# Side-chain swaps in a nanobody against an Akkermansia flavodoxin-like protein

Target, a flavodoxin-like domain-containing protein from Akkermansia (possibly one domain of it): MEITIIYGTETGNSESLAQDARAKLTKLGHQAKVVDMEGMTVEQLKNAGTLLVITSTWGDGEPPTNAEALHQELKDSSEDLSEVSYAVFALGDEFYENFCQAGKDFDSFLECLKAQRLLPVVLSNGDHDDTFPEWVDAIAEKLS

Starting nanobody, numbered sequentially along its chain: EVQLVESGGGLVQAGGSLRLSCVASGIIDELKYQAWYRQPPGNERDWVATIDKSGTYYADSVKGRFTVSRDNAKNTLYLQMNSLEPEDTATYYCWDLRQIIWGQGTLVTVSS

Folding the sequences together gives this model.
């Protein structure tokens, strides 16, 4: 399967998880690539095949800096993503308001553009060491 | 085959309480990430609460009113809902990440 893994991050955590997912999915025989959300457009997402979104939330529920443009473009878009399947993994910290809001936004925007949800959005609170590998395994199961 | 079965829904007046249960049947090695979602009439399924290895956490709209817990010996996930409001009216679903399954749902109706 062709798999496009996009990440939104301020401190590198989401990028590191994206690379881990790519490595695991490639070992399972998928064609997985990791792409920085910065500079990415909704038009490019139309050809993503399976789209995995890994993102943190910053500020008052805002996306990370590298995800801001794509977040806004998805919100405003009327593109048809019905050929895209997706899943979202959100990194959050319950100490702050608007827990995992960027990830929830991406999940909702993709649904509104007719993308096909593979899994409900998965939210993590601080410690993702156990949950993230389970999420990657769940995606691999859905694709097999 | 693993199945999730929710129960405990019903009609309750605003300010009331309900406790939902989600029983997992079948062989389950370890229950790591389980969550409650709800689907209000005419809307999408929304996240409510999660229990995982790190603890429990909640959507802002239910924080302080709802408590998720788990009895591993009974393979049962619980959602204690207190101070219920009409906007909590929804079908409540449990979700297990490892098994990649939803329950059939249990309806909660909160009247004013």
């Amino acid at each position: 399967m062709e798999i496009t893994i996009i990440y939104g991050t301020e401190t590198g955590n989401s990028e590191s998880l994206a690379q881990d997912a790519r490595a695991k999915l490639t070992k399972l025989g998928h064609q997985a690539k990791v792409v920085d959300m910065e500079g990415m457009t909704v038009e490019q997402l139309k050809n993503a095949g399976t789209l995995l979104v890994i993102t943190s939330t910053w500020g008052d529920g805002e996306p990370p800096t590298n995800a801001e443009a794509l977040h806004q473009e998805l919100k405003d878009s009327s593109e048809d993503l019905s050929e895209v399947s997706y899943a979202v993994f959100a990194l959050g910290d319950e100490f702050y308001e608007n827990f995992c809001q960027a990830g929830k936004d991406f999940d909702s925007f993709l649904e509104c553009l007719k993308a096909q949800r593979l899994l409900p959005v998965v939210l993590s609170n601080g410690d993702h060491d156990d949950t993230f590998p389970e999420w990657v395994d769940a995606i691999a199961e859905k694709l097999s | 085959e693993v199945q999730l079965v929710e129960s405990g829904g019903g009609l309750v007046q605003a300010g009331g309480s309900l406790r939902l249960s989600c029983v997992a049947s079948g062989i389950i090695d370890e229950l790591k990430y389980q969550a409650w979602y709800r689907q209000p009439p005419g809307n999408e399924r929304d996240w409510v609460a999660t229990i995982d290895k790190s603890g429990t956490y909640y959507a802002d709209s239910v924080k302080g009113r709802f408590t998720v817990s788990r009895d591993n010996a009974k393979n049962t996930l619980y959602l204690q809902m207190n101070s219920l409001e009409p906007e909590d009216t929804a079908t409540y679903y449990c979700w297990d990440l490892r098994q990649i399954i939803w329950g059939q749902g249990t309806l909660v109706t909160v009247s004013s």

All structures and binding outcomes here are predictions from modelled interfaces, not measurements.

## Y to R at position 33, R to Y at position 98

The first step replaced the binder's Y33 (CDR1), which rested against target V122 and T131 and hydrogen-bonded to the L123 backbone, and R98 (CDR3), which grazed target E134. The variant was predicted to bind far more weakly than the starting design, which remained the incumbent. It could not be placed reliably on the target. Losing a well-seated ring was a plausible cause, though either swap could have contributed.

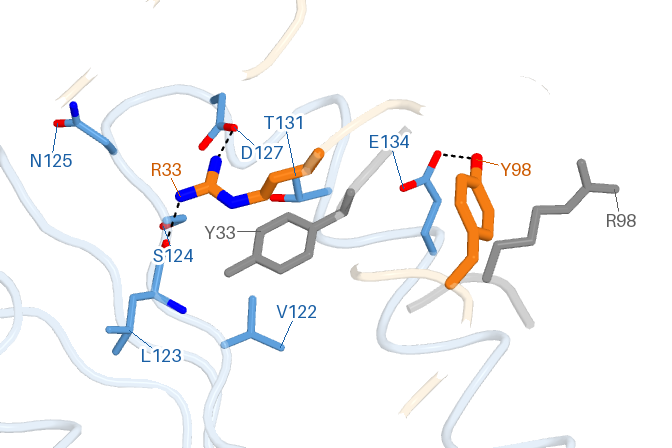
Y to R at 33 and R to Y at 98 near target V122, L123, T131 and E134, with old side chains gray, new ones orange and target residues blue. The close-ups each come from a single predicted structure, whose polar contacts are dashed; the text counts only contacts that most of the models share.

## K to R at position 32, Y to L at position 33

Both swaps lay in CDR1, where K32 leaned on target E134 and formed a salt bridge with it, next to the Y33 ring. With these swaps, the binder likely ranked far below the incumbent. No dependable binding mode emerged. Arginine preserved the charge, so suspicion fell more on leucine, which has neither tyrosine's flat face nor its hydroxyl.

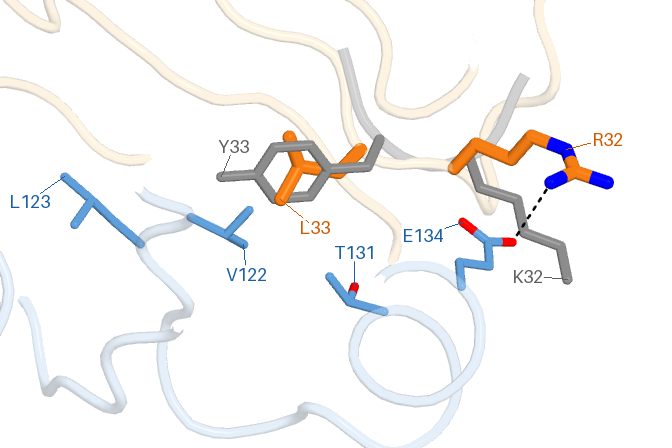
K to R at 32 and Y to L at 33 near target V122, L123, T131 and E134.

## Y to E at position 33, L to I at position 97

This step changed Y33 together with L97, a CDR3 residue nestled against target E134 and W135. Predicted affinity fell sharply, and the swaps were discarded. The variant's position on the target was uncertain. Glutamate would have brought negative charge toward an acidic surface, while isoleucine's earlier branch point may have fitted the leucine site poorly.

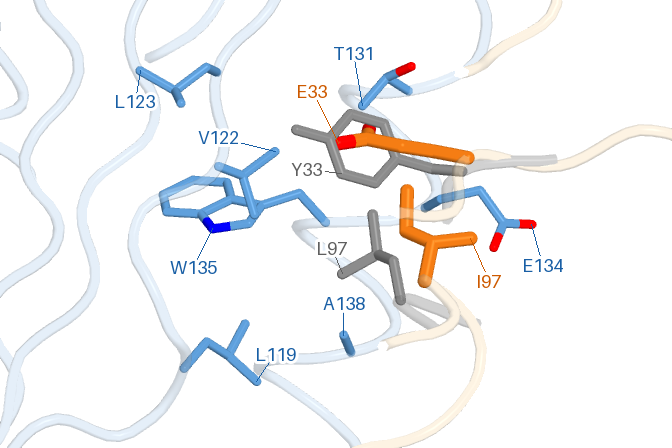
Y to E at 33 and L to I at 97, overlaid on the earlier pose near target V122, T131, E134 and W135.

## Y to R at position 57, L to F at position 97

The binder's Y57 (CDR2) covered target E94, F99 and L123 through N125, and hydrogen-bonded to the L123 backbone. Swapping it along with L97 badly hurt predicted binding, so the incumbent stayed. The model found no convincing arrangement. Arginine may have been a poor substitute for a broad ring, or phenylalanine too bulky beside target W135.

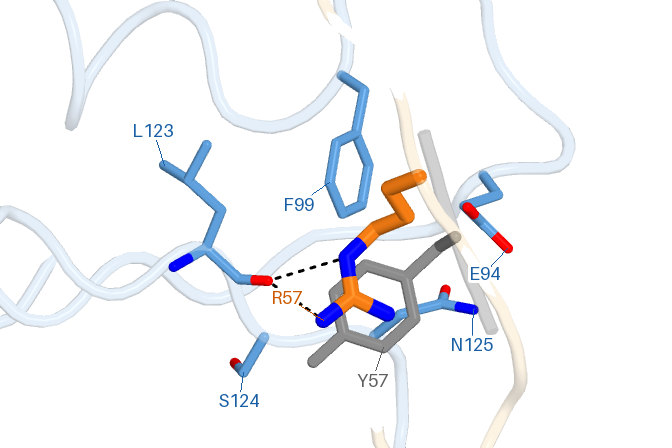
Y to R at 57 near target E94, F99, L123, S124 and N125.

## D to T at position 52, R to A at position 98

The binder's D52 (CDR2) only brushed target T131, and R98 was similarly peripheral at target E134. The variant was a stronger predicted binder and became the incumbent.

T52 hydrogen-bonded to target D127, while A98 made no persistent contact. The binder also gained hydrogen bonds from the Y33 backbone to target E134 and from S54 to target D130, and L97 reached target A138. Framework E44 lost its contact with target E111 and its salt bridge to R117. Removing a carboxylate near target D127 and D130 plausibly eased repulsion, but neither swap was tested alone.

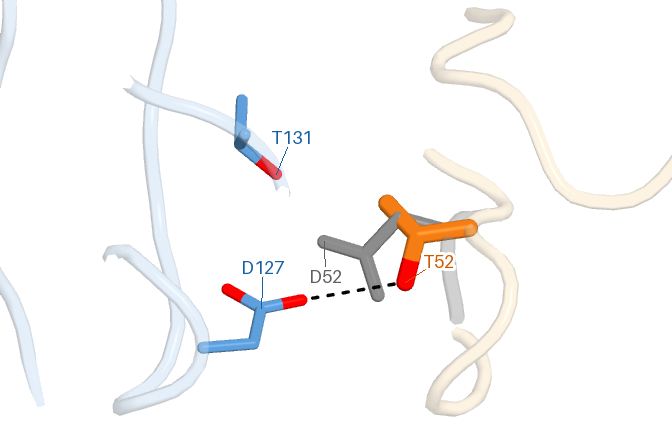
D to T at 52 near target D127 and T131.

## L to P at position 97

The incumbent's L97 now sat among target V122, E134, W135 and A138. With proline there, the binder likely ranked far below the incumbent, and leucine was retained. No trustworthy complex was obtained. Proline probably filled less of this largely hydrophobic site and may have distorted the CDR3 backbone.

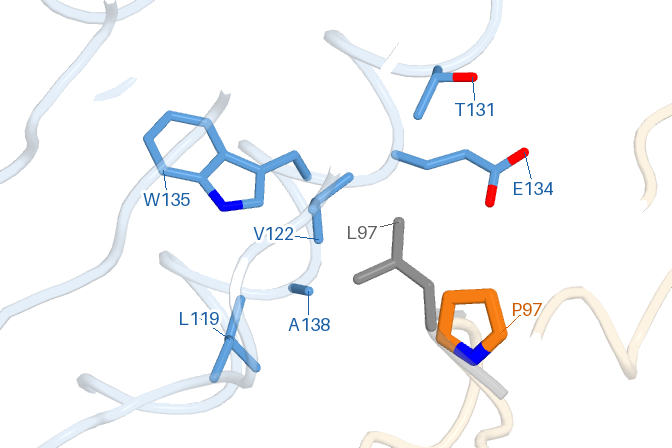
L to P at 97, overlaid on the earlier pose near target V122, E134, W135 and A138.

## D to K at position 29

The binder's D29 (CDR1) had no lasting contact with the target. Predicted affinity rose with lysine, and the swap was carried forward. K29 formed a salt bridge with target E141, and the A98 backbone gained a hydrogen bond to target E134. The longer, positive side chain probably turned an idle position into a partner for this acidic helix.

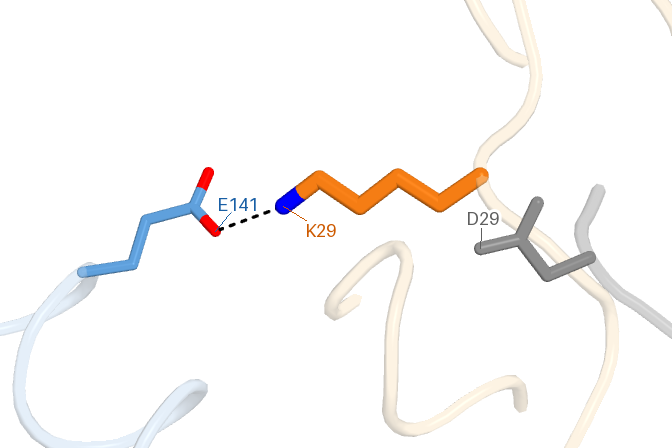
D to K at 29 near target E141, with the earlier binder overlaid on the variant's pose.

## K to E at position 32, Y to F at position 33

In the incumbent, K32 lay against target E134, while Y33 hydrogen-bonded to both E134 and the L123 backbone. The swaps hurt predicted binding and were not kept.

E32 put a like charge beside target E134. F33 still touched target V122 and T131 but lost both hydrogen bonds. Binder K53 gained contact with target D130, and K63 lost a salt bridge to target E94. Repulsion and the missing hydroxyl were both credible causes.

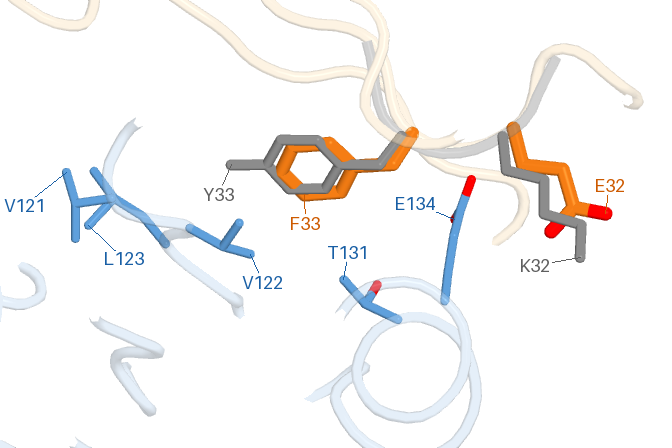
K to E at 32 and Y to F at 33 near target V122, L123, T131 and E134.

## Y to K at position 58

The binder's Y58 (CDR2) hydrogen-bonded to target E94 through its own backbone. The lysine variant was about equal to the incumbent in predicted binding and did not replace it. K58 kept that bond and added no salt bridge, suggesting that the side chain mattered little.

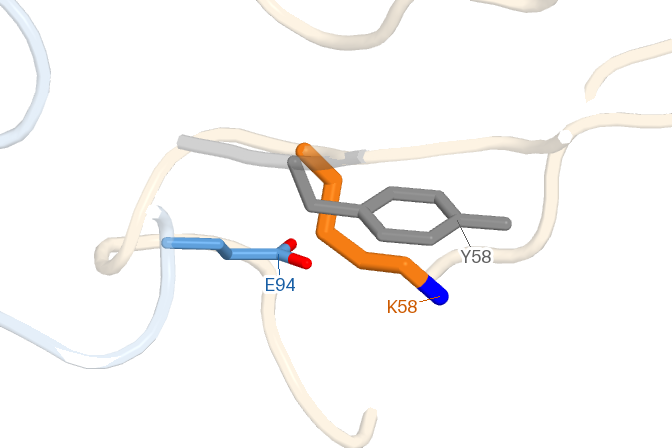
Y to K at 58 near target E94.

## Y to R at position 33, T to H at position 52

This step replaced the Y33 ring over target V122 and T131, along with T52, the partner of target D127. With both swaps, the binder likely ranked far below the incumbent, which was kept.

R33 retained the V122, T131 and L123 contacts, formed a salt bridge with target D127 and hydrogen-bonded to T131. H52 touched target D130 and hydrogen-bonded to E134. However, binder Y57 lost target E94 and S124, and Y58 lost its bond to E94. The new polar contacts may have come at the cost of CDR2's fit.

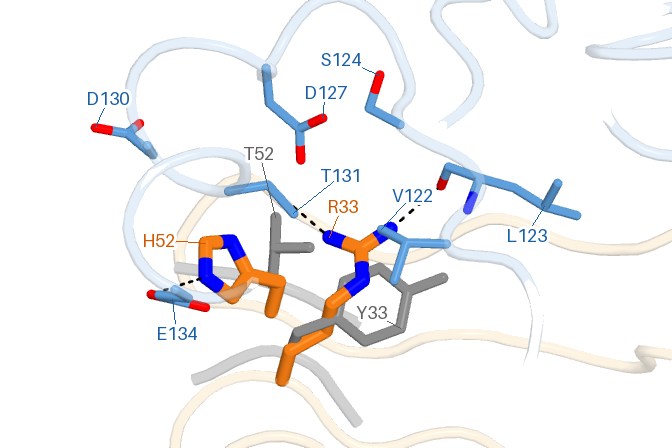
Y to R at 33 and T to H at 52 near target V122, D127, D130, T131 and E134.

## Y to W at position 57, L to Y at position 97

Both swaps added bulk, at Y57 over target F99 and L123 through N125, and at L97 beside target W135. Predicted affinity dropped steeply, leaving the incumbent in place.

W57 reached target T131 but lost E94. Y97 touched target V122 and hydrogen-bonded to the P120 backbone, but no longer met E134, W135 or A138. Binder Y33 and Y58 lost their bonds to target L123 and E94, respectively, although K32 regained its salt bridge to target E134. Tyrosine may have been too large for the leucine site, shifting the binder.

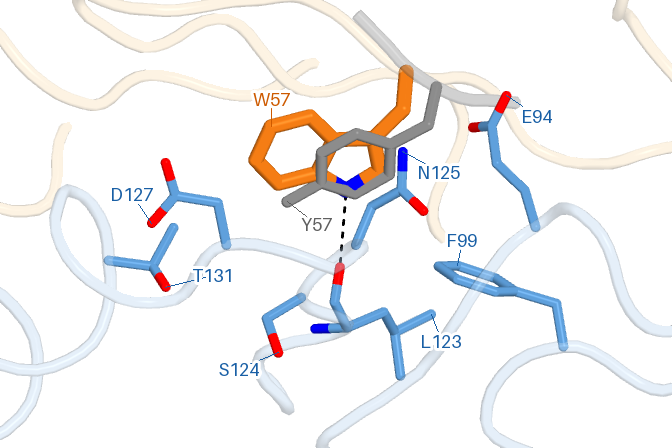
Y to W at 57 near target E94, F99, L123, S124, N125 and T131.

## Y to E at position 58

This swap returned to Y58 and its backbone bond to target E94. It left predicted binding essentially unchanged, and tyrosine stayed. E58 placed a like charge near target E94 and lost the bond, while binder Y57 and K63 also lost contact with E94. The contacts did not explain this tolerance, unless E94 contributed little.

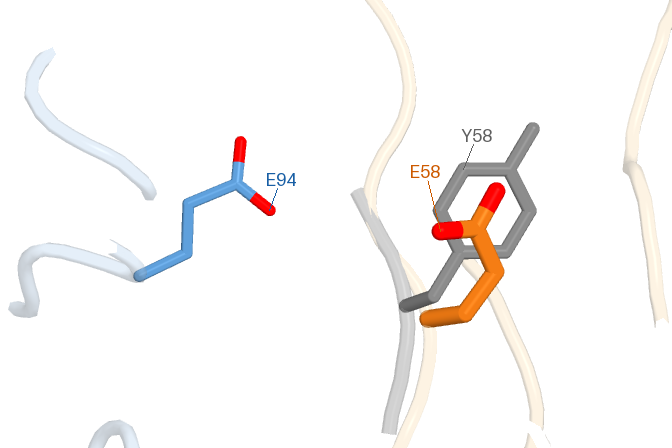
Y to E at 58 near target E94.

## L to A at position 97, I to A at position 100

This step shortened L97, beside target V122 and W135, and I100, a CDR3 residue lying along target A138, E141 and K142. The variant was a much weaker predicted binder and was set aside. Its placement could not be established. Two methyl groups probably buried too little surface to hold CDR3 against the helix.

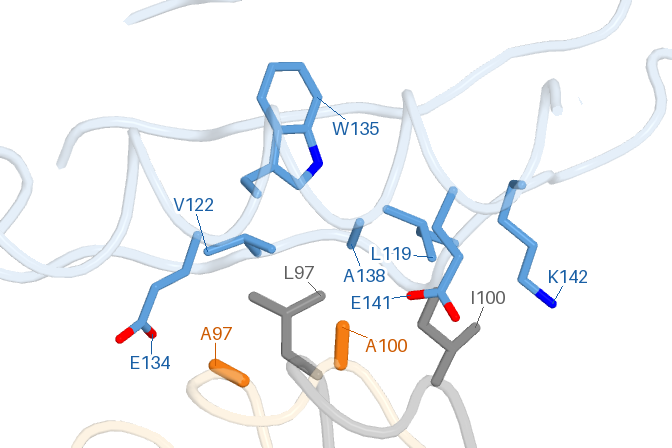
L to A at 97 and I to A at 100 near target V122, W135, A138, E141 and K142.

## Y to H at position 33, I to L at position 100

Here Y33, spanning target V122, L123 and T131, was changed along with I100 on the target helix. With these swaps, the binder likely ranked below the incumbent, so neither was adopted.

L100 kept all of isoleucine's partners. H33 retained target T131 and the backbone bond to E134 but lost V122 and L123, and binder Y57 lost target E94. Histidine's shorter reach was the likelier cause, though it was not isolated.

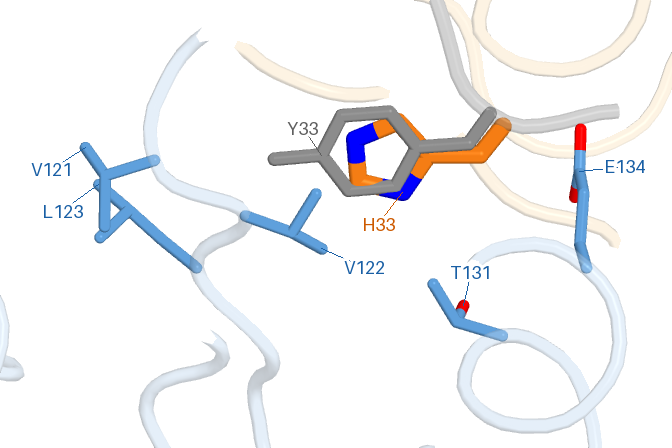
Y to H at 33 near target V122, L123, T131 and E134.

## Y to P at position 33

Y33 alone was replaced, removing the ring that met target V122 and T131 and the hydroxyl available to L123. Predicted affinity fell sharply, and tyrosine was retained. The model could not settle on a bound orientation. Proline lacks both features as well as a backbone NH, so it probably could not sustain the hydrogen bond to target E134 either.

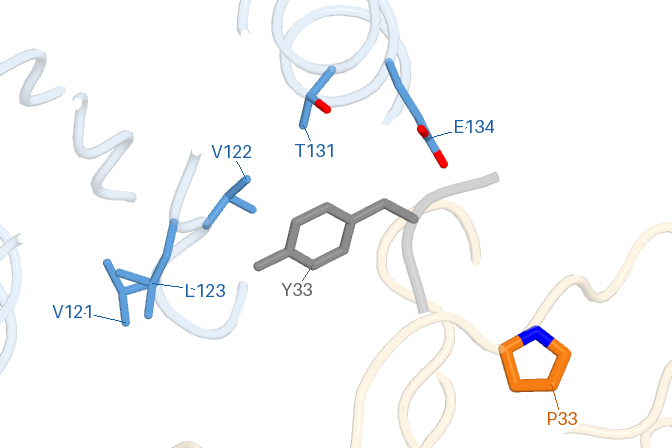
Y to P at 33, overlaid on the earlier pose near target V122, L123, T131 and E134.

## K to N at position 32, Y to W at position 57

The incumbent's K32 rested on target E134, and Y57 covered target E94, F99 and L123 through N125. The swaps helped predicted binding, and the variant became the incumbent.

N32 hydrogen-bonded to target T131 and E134, and W57 kept all of tyrosine's contacts. Binder Y37 lost its bond to the target V121 backbone, T52 its bond to target D127, and L97 its contact with target A138. The short amide and broader ring may both have helped. Tryptophan's success here also pointed to Y97 as the likelier problem in the earlier pairing.

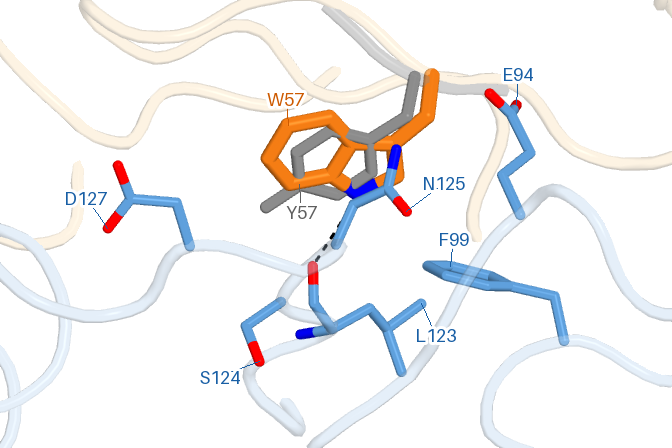
Y to W at 57 near target E94, F99, L123, S124 and N125.

## E to D at position 30, A to E at position 98

The binder's E30 (CDR1) skimmed target E134, while A98 lay against that residue and bonded to it through the backbone. The variant was a weaker predicted binder, and the incumbent stood.

D30 remained marginal. E98 kept alanine's contacts but set a negative charge next to target E134. Binder K29 lost its salt bridge to target E141 and Y33 its bond to E134, despite framework gains by Y37 at target P120 and V121 and by W47 at target K104. Repulsion at position 98 was the most plausible explanation.

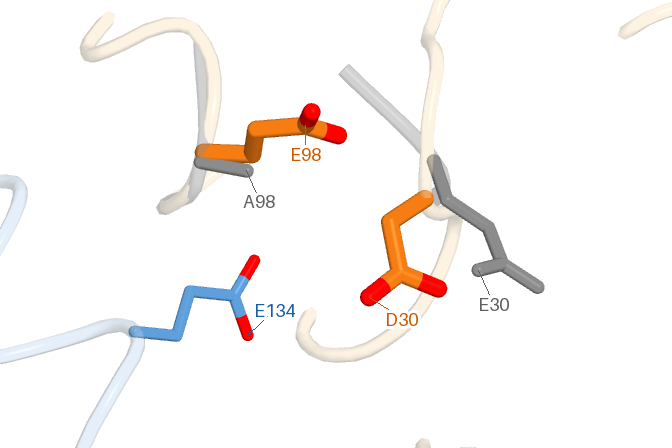
E to D at 30 and A to E at 98 near target E134.

## The final design and the target's preferences

The best design carried D to K at position 29, K to N at 32, D to T at 52, Y to W at 57 and R to A at 98. It was predicted to bind far better than the start, with a confidently modelled interface.

Final sequence: EVQLVESGGGLVQAGGSLRLSCVASGIIKELNYQAWYRQPPGNERDWVATITKSGTWYADSVKGRFTVSRDNAKNTLYLQMNSLEPEDTATYYCWDLAQIIWGQGTLVTVSS

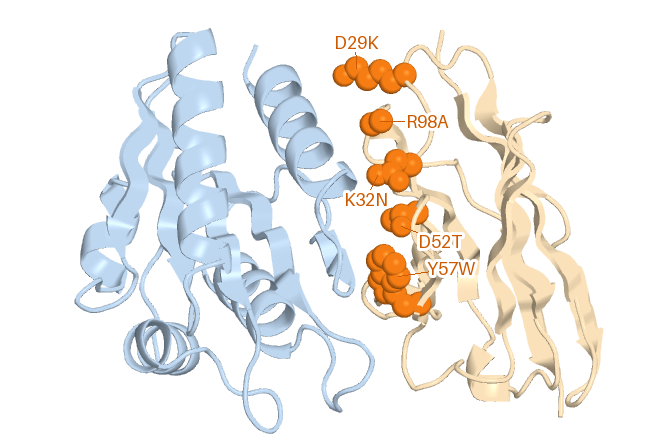
The final complex, with the target pale blue, the binder pale orange and side chains that differ from the start as orange spheres.

The predictions favored a hydrophobic core with positive or neutral polar groups around it. Binder position 33 suited tyrosine, whose ring met target V122 and T131 while bonding to the L123 backbone. Position 97 suited leucine, beside target V122 and W135. Every variant that changed either residue fared worse, although most carried a second swap. Position 57 favored a large aromatic over target F99 and L123 through N125, and position 100 kept an aliphatic side chain along target A138 to K142. Binder W47, W95 and W102 supplied further nonpolar contact but were never varied.

Around the target's acidic residues, the predictions favored lysine at binder position 29 and, as parts of paired swaps, asparagine at 32, threonine at 52 and alanine at 98. Position 58 tolerated either charge. They disfavored new negative charge beside target E134, proline at binder positions 33 and 97, and extra polar contacts gained at the expense of the core's fit.